# Editing a nanobody against lysozyme

The nanobody covered a face of lysozyme where a helix bearing acidic, polar and aromatic side chains lay beside a short strand and its adjoining loops. Every effect on binding described here was a computational judgment of a predicted structure, not a measurement.

Target sequence: MSNIKYIIVHCSYTPDNMDIGVETIDRWHREKGWMGCGYHAVIKRDGTVELGRPLDKNGAHVKGMNSSSKGICLIGGMNRSKDGPALNFTDEQYESLRDLIDQWKDWHFPTAKVKGHTDFDKGKTCPNFDAELWYNEDKLEKTF

Starting nanobody: EVQLVESGGGLVQAGGSLRLSCVASGITRSDSLMAWYRQPPGNERDWVATILKSKTSSADSVKGRFTVSRDNAKNTLYLQMNSLEPEDTATYYCWDTAAIIWGQGTLVTVSS

The two are predicted to dock like this:
């Protein structure tokens, strides 16, 4: 029985002119000693979706929550000066994010709540917006 | 429940082309997130390409050579594979976000 309580939204904390994908994140996570990309999905700047960890496997994205959650990463979230957060995700990314969350809830995790990384780590603003508010009410509020 | 059947694999010389097919049956959706994975001999299953509605992406190792597409009328996902290389040798699997199980896969062998 799957005991998935959360779908947790992250960002890569990269500037909006750096459109990386799952293979770059996989490399970064392996450099940290992990088994590859810690997210289940990555959403690039043009809204295309790339797949990381299989849905039937735990991610490595939120300490203490990996066994009860699935992780989706949006590419972006750093300002162009590379010194702070920005809310710079594209319309295509929000569309794909909603699509993906809806499909995961419809097929596998109907009771899972949508949260942001910041909801479990007070030292972070990731994904730079209130993911729960955005998903449930279609309101976009910064977390920084 | 979604059932997936892959086909179109075979033996091909380096530089050649193949088109893989994956027929989806059961409870399906035209907007489902679908993907191709591959498992080289003795290795783990790796992501190859994804389609969500009209948006596609592919792994760097196959970008520009492989194209994923979907025919919703036939509930069929395709992988067009061009400029094949020996390192593309693998069993190719279709994946649908609704599916819990993998299909049997279709073997592609690229000879030098």
């Amino acid at each position: 029985m799957s005991n998935i309580k959360y779908i947790i939204v992250h960002c890569s904390y990269t500037p909006d002119n750096m459109d990386i994908g799952v293979e770059t994140i996989d490399r970064w996570h392996r450099e940290k000693g992990w088994m590859g990309c810690g997210y289940h999905a990555v959403i690039k700047r043009d809204g295309t979706v790339e797949l990381g960890r299989p849905l039937d496997k735990n991610g490595a994205h939120v300490k203490g929550m990996n066994s009860s959650s699935k992780g989706i990463c949006l590419i972006g979230g750093m300002n162009r000066s590379k010194d702070g957060p920005a809310l710079n995700f594209t319309d295509e990314q929000y569309e794909s994010l909603r699509d993906l969350i809806d499909q995961w809830k419809d097929w596998h995790f109907p009771t899972a709540k949508v949260k942001g990384h910041t909801d479990f780590d007070k030292g972070k603003t990731c994904p730079n917006f209130d993911a729960e508010l955005w998903y449930n009410e279609d309101k976009l509020e910064k977390t920084f | 429940e979604v059932q997936l059947v892959e086909s179109g694999g075979g033996l091909v010389q380096a530089g050649g082309s193949l088109r893989l097919s994956c027929v989806a049956s059961g409870i399906t959706r035209s907007d489902s997130l679908m993907a191709w994975y591959r498992q080289p001999p003795g290795n783990e299953r790796d992501w190859v390409a994804t389609i969500l509605k009209s948006k596609t992406s592919s792994a760097d190792s196959v970008k520009g050579r492989f194209t994923v597409s979907r025919d919703n009328a036939k509930n069929t996902l395709y992988l067009q594979m061009n400029s094949l290389e020996p390192e593309d040798t693998a069993t190719y699997y279709c994946w649908d976000t609704a599916a819990i199980i993998w299909g049997q896969g279709t073997l592609v062998t690229v000879s030098s």

Numbering runs sequentially along each chain, without an antibody scheme. At the start, the binder's CDR1 and CDR3 met the helix around target Gln103 and Trp107, CDR2 lay between helix and strand, and framework Tyr37 and Trp47 covered target Leu51. Each round was built on and compared with the reference, the best design up to that point.

## Round 1: L52F, T97Q, A98N, A99Y

Together, L52F, T97Q, A98N and A99Y improved predicted binding and became part of the reference. In CDR2, Leu52 had rested on target Ser96, whereas Phe52 spanned target Asp99, Leu100 and Gln103. In CDR3, Gln97 reached target Leu55, Asn98 added hydrogen bonds to target Gln103 and His108, and Tyr99 lay against target Trp107. Fuller coverage of the helix probably helped, though no single edit could be credited.

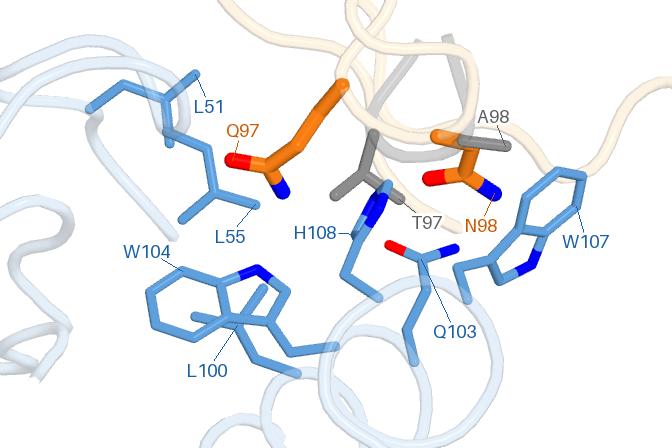
T97Q and A98N near target Gln103, Trp104, Trp107 and His108, with old side chains gray, new ones orange and target residues blue. The close-ups each come from a single predicted structure, whose polar contacts are dashed; the discussion ignores those that don't recur across predictions.

## Round 2: N98L

Carrying N98L, the nanobody was predicted to bind more weakly than the reference. Leu98 kept the packing on target Gln103 and Trp107 and the backbone bond to target His108, but lost the hydrogen bond to Gln103. This suggested that the site valued asparagine's amide over a hydrocarbon of similar size.

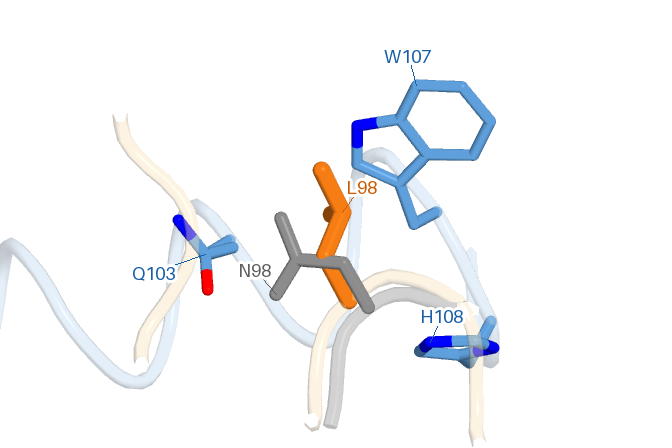
N98L beside target Gln103, Trp107 and His108.

## Round 3: S32K, F52L, S58W, N98Y

The S32K, F52L, S58W, N98Y variant seemed, in the model, to bind less strongly. Leu52 only grazed target Gln103, and Tyr98 stayed on target Trp107 without either of asparagine's hydrogen bonds. Lys32 and Trp58 hardly reached the target, offering little compensation.

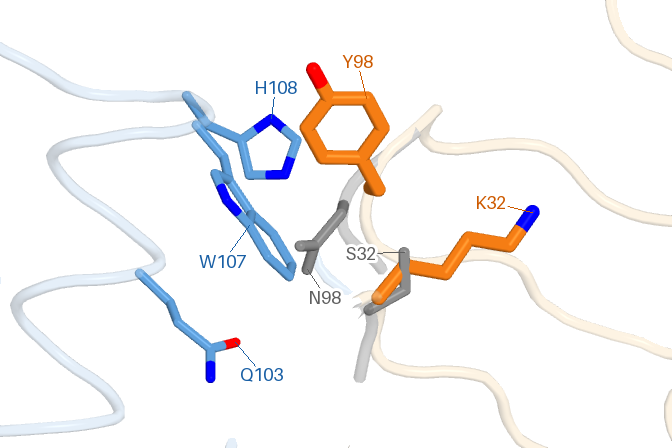
N98Y and S32K near target Gln103, Trp107 and His108.

## Round 4: S32P, L33D, T56I

Introducing S32P, L33D and T56I left predicted affinity about unchanged, and the reference stood. In CDR1, Asp33 exchanged leucine's packing on target Leu51 for a hydrogen bond to target Gln103. Binder Asp46 gained a salt bridge to target Arg30, while Pro32 and Ile56 made no lasting contact. Polar gains may have offset lost packing.

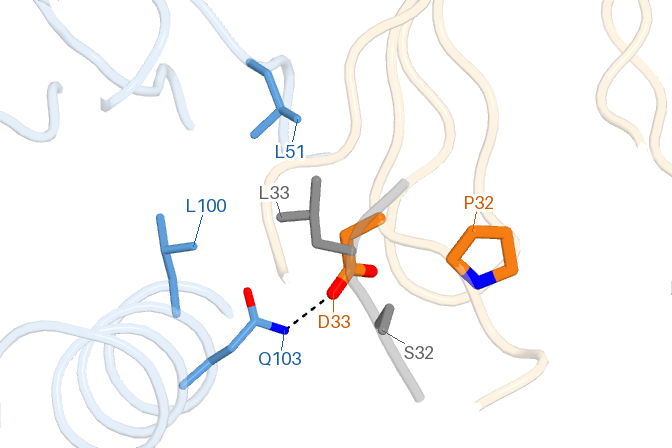
L33D and S32P near target Leu51, Leu100 and Gln103.

## Round 5: F52P

F52P alone greatly weakened predicted binding. Proline held none of phenylalanine's contacts with the target helix, and binder Tyr37 and Trp47 came off target Leu51. Besides removing the aromatic ring, proline may have distorted the CDR2 backbone.

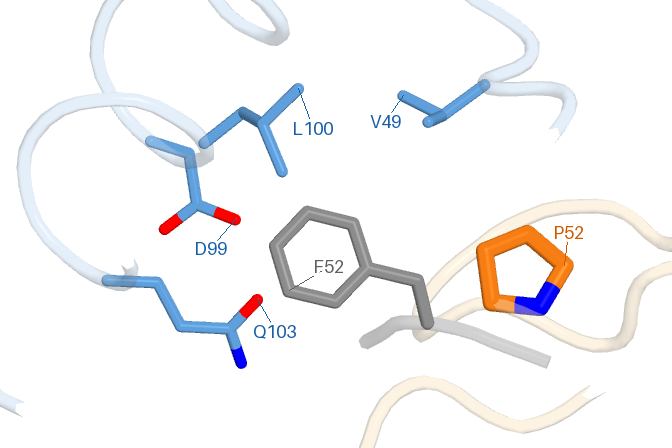
F52P beside target Val49, Asp99, Leu100 and Gln103.

## Round 6: D31E, F52V, S58T, N98P

With D31E, F52V, S58T and N98P, the nanobody was expected to be a weaker binder. Glu31 lost the backbone hydrogen bond to target Gln103, Val52 merely brushed that residue, and Pro98 retained only target Trp107. Thr58 remained peripheral. The loosened hold around Gln103 was a plausible cause.

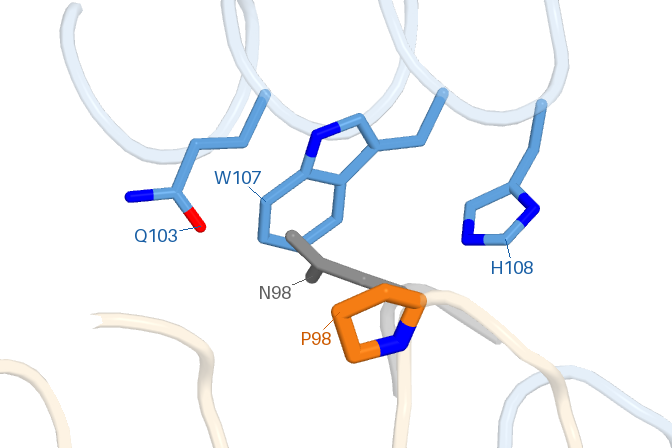
N98P beside target Gln103, Trp107 and His108.

## Round 7: A35K, F52L, A59G

The A35K, F52L, A59G variant was predicted to bind far less strongly. It had no reliable placement on the target, so its contacts could not be read. In the reference, Ala35 had sat at the edge of target Leu51 and Ala59 against target Glu23. A long, charged lysine might have fitted poorly beside that leucine.

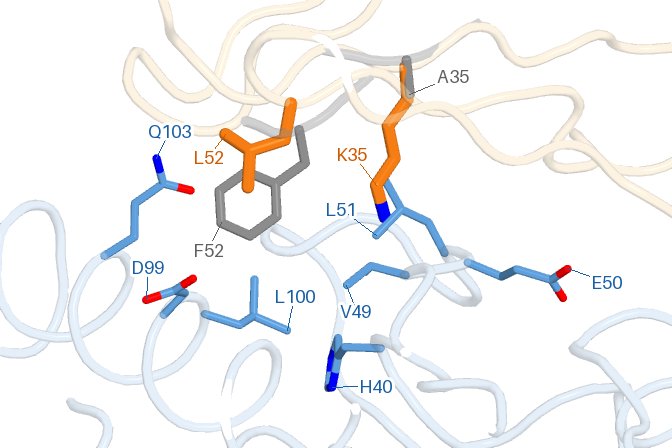
F52L and A35K overlaid on the reference pose, near target Val49, Leu51, Leu100 and Gln103.

## Round 8: L33F, F52Q, S57I, Y99D

Introducing L33F, F52Q, S57I and Y99D decreased computed affinity. Phe33 moved from target Leu51 to Gln103, which binder Gln52 scarcely touched. Ile57 rested on target Thr48 but lacked serine's hydrogen bond to the target Val49 backbone. The binder's new Asp99 left target Trp107, whose ring probably suited tyrosine better than a small charged group.

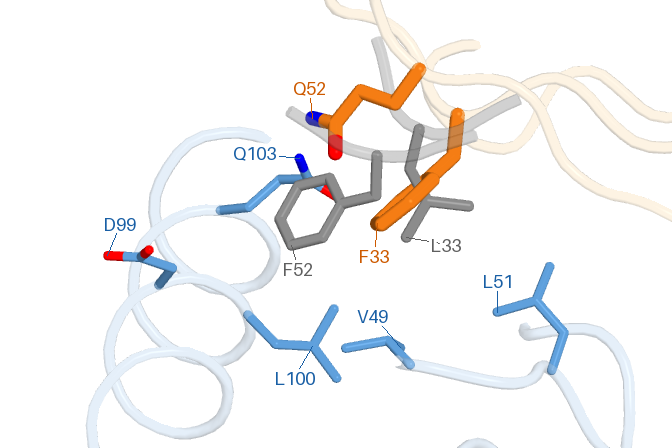
L33F and F52Q near target Val49, Leu51, Asp99, Leu100 and Gln103.

## Round 9: I100L

I100L improved predicted binding and was carried forward. Like isoleucine, this CDR3 leucine nestled against target Met1, Leu55 and His108, but it no longer touched target Asp56. The contacts did not explain the gain; the different branching may simply have fitted better.

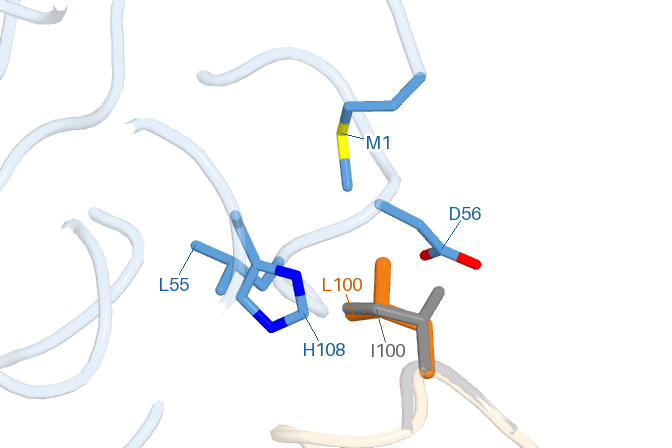
I100L among target Met1, Leu55, Asp56 and His108.

## Round 10: A35W, Q97F, Y99L

Carrying A35W, Q97F and Y99L, the nanobody was predicted to be a much weaker binder, and its position on the target became uncertain. Phenylalanine could not supply Gln97's hydrogen bond to target Trp104, and tryptophan may have crowded target Leu51. Leucine also replaced the ring that had met target Trp107. These effects could not be separated.

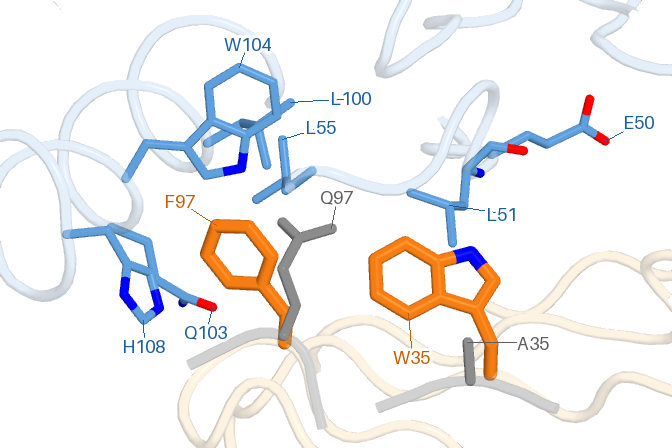
Q97F and A35W near target Leu51, Leu55, Trp104 and His108.

## Round 11: K55S, S57F, Y99H

The K55S, S57F, Y99H variant appeared to bind far less strongly in the model. Ser55 lost lysine's faint contacts, Phe57 traded the hydrogen bond to target Val49 for packing on target Thr48 and Val49, and His99 only skimmed target Trp107. Binder Gln97 also lost its bond to target Trp104. The bulky Phe57 may have unsettled the wider interface.

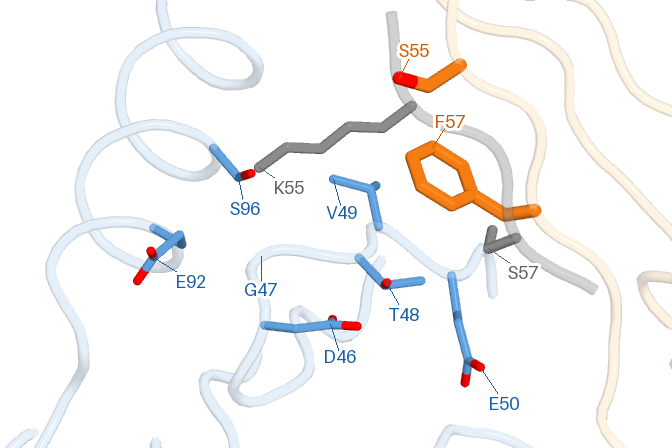
S57F and K55S near target Gly47, Thr48, Val49 and Ser96.

## Round 12: D31N, A35E, Y99L, L100K

Introducing D31N, A35E, Y99L and L100K lowered predicted affinity. Asn31 and Leu99 preserved their predecessors' contacts, but Lys100 kept only target His108, leaving target Met1 and Leu55. Glu35 pressed on target Leu51, while binder Tyr37 lost it and binder Arg29 lost its salt bridge to target Asp106. Charges beside hydrophobic patches were a likely liability.

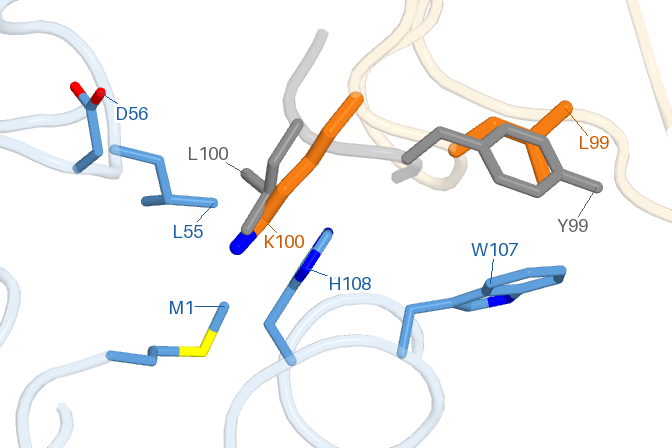
L100K and Y99L near target Met1, Leu55, Trp107 and His108.

## Round 13: D31L, S32L, F52I

D31L, S32L and F52I together had essentially no effect on predicted binding and were not kept. Leu31 lost contact and Ile52 shifted from the helix to target Val49, but Leu32 now covered target Gln103. Phenylalanine thus seemed replaceable when other packing made up for it.

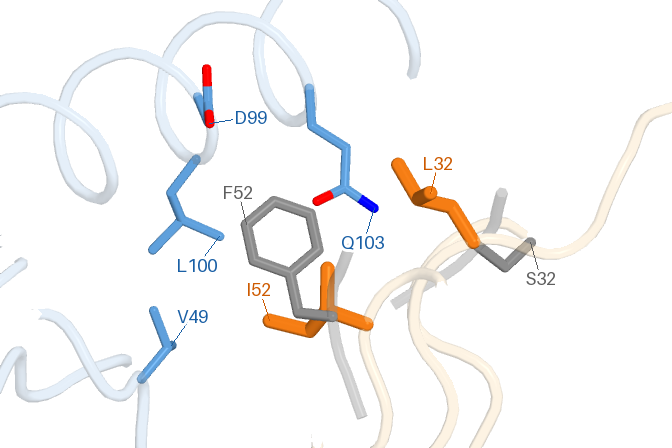
F52I and S32L near target Val49, Asp99, Leu100 and Gln103.

## Round 14: S32R, S58A, L100Y

With S32R, S58A and L100Y, the nanobody was predicted to bind much like the reference, which was retained. Tyr100 kept leucine's partners and added target Asp56, Arg32 reached target Trp107, and Ala58 stayed marginal. Losing binder Gln97's hydrogen bond to target Trp104 may have cancelled any gain.

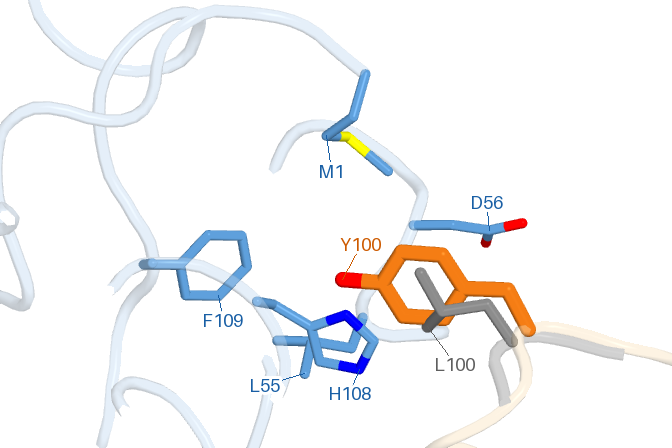
L100Y among target Met1, Leu55, Asp56, His108 and Phe109.

## Round 15: D31N, K55R, S57A

The D31N, K55R, S57A variant was predicted to bind more strongly and became the reference. Where lysine had hardly engaged, Arg55 lay on target Gly47, formed a salt bridge with target Glu95 and hydrogen-bonded to target Ser96. Asn31 and Ala57 gave up hydrogen bonds to target Gln103 and Val49, respectively. Arginine's broad, charged tip was a plausible contributor, but was never tested alone.

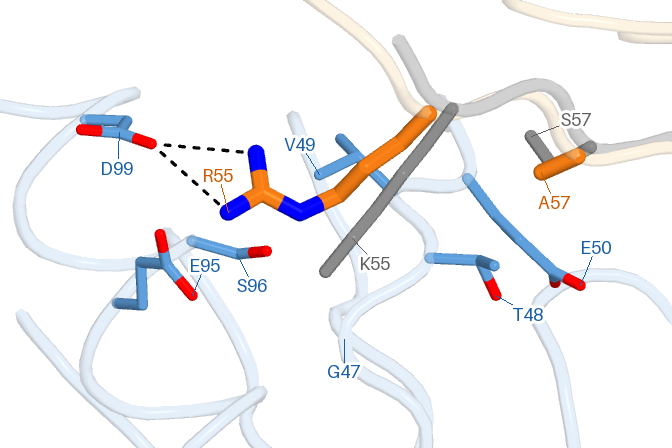
K55R and S57A near target Gly47, Val49, Glu95 and Ser96.

## Round 16: W95M, N98F, Y99V

Introducing W95M, N98F and Y99V decreased modelled affinity, so they were dropped. Met95 lost tryptophan's contact with target Pro54, Phe98 let go of target Gln103, and Val99 fell short of target Trp107. CDR3 had probably lost both useful ring surface and a polar anchor.

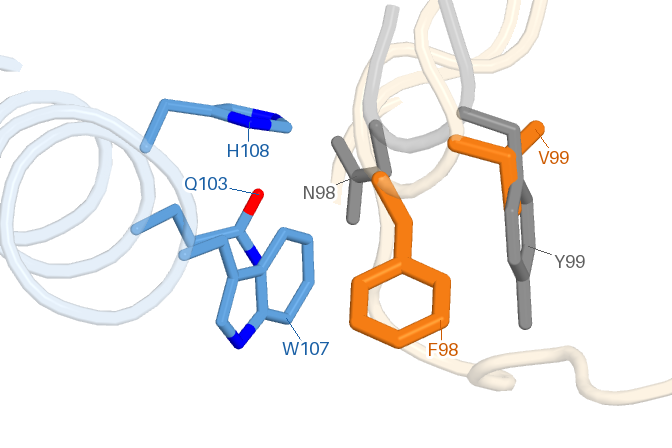
N98F and Y99V near target Gln103, Trp107 and His108.

## What this target wants from a binder

The best design came from round 15 and carried D31N, L52F, K55R, S57A, T97Q, A98N, A99Y and I100L. Its interface was modelled with confidence, and its predicted binding was far stronger than at the start.

Final nanobody: EVQLVESGGGLVQAGGSLRLSCVASGITRSNSLMAWYRQPPGNERDWVATIFKSRTASADSVKGRFTVSRDNAKNTLYLQMNSLEPEDTATYYCWDQNYLIWGQGTLVTVSS

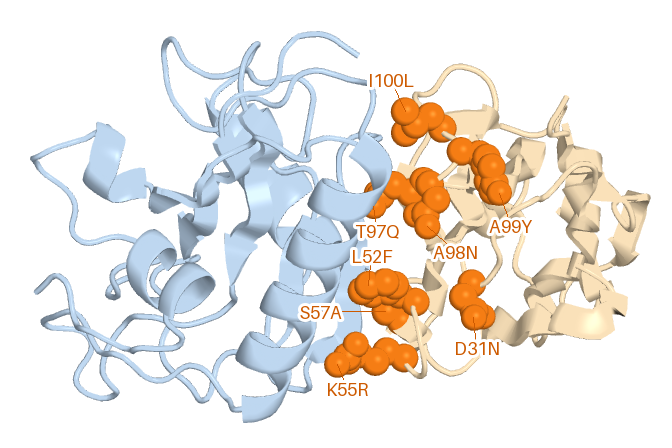
The whole final complex, with the target pale blue, the binder pale orange and side chains that differ from the start as orange spheres.

Along the target helix, the predictions favored binder Phe52 over target Asp99, Leu100 and Gln103, amides at binder positions 97 and 98 bonding to target Trp104 and Gln103, and binder Tyr99 against target Trp107. Positive side chains flanked them, with binder Arg55 at target Glu95 and binder Arg29 at target Asp106. Hydrophobic packing completed the interface: binder Leu100 on target Met1, Leu55 and His108, binder Tyr37 and Trp47 on target Leu51, and binder Trp95 on target Pro54.

Single edits argued against proline at binder position 52 and leucine at 98, and for leucine over isoleucine at 100. Less directly, combined edits suggested avoiding large or charged replacements for binder Ala35, a charge at 100, and the loss of Tyr99, Asn98's amide or, without compensating packing, Phe52.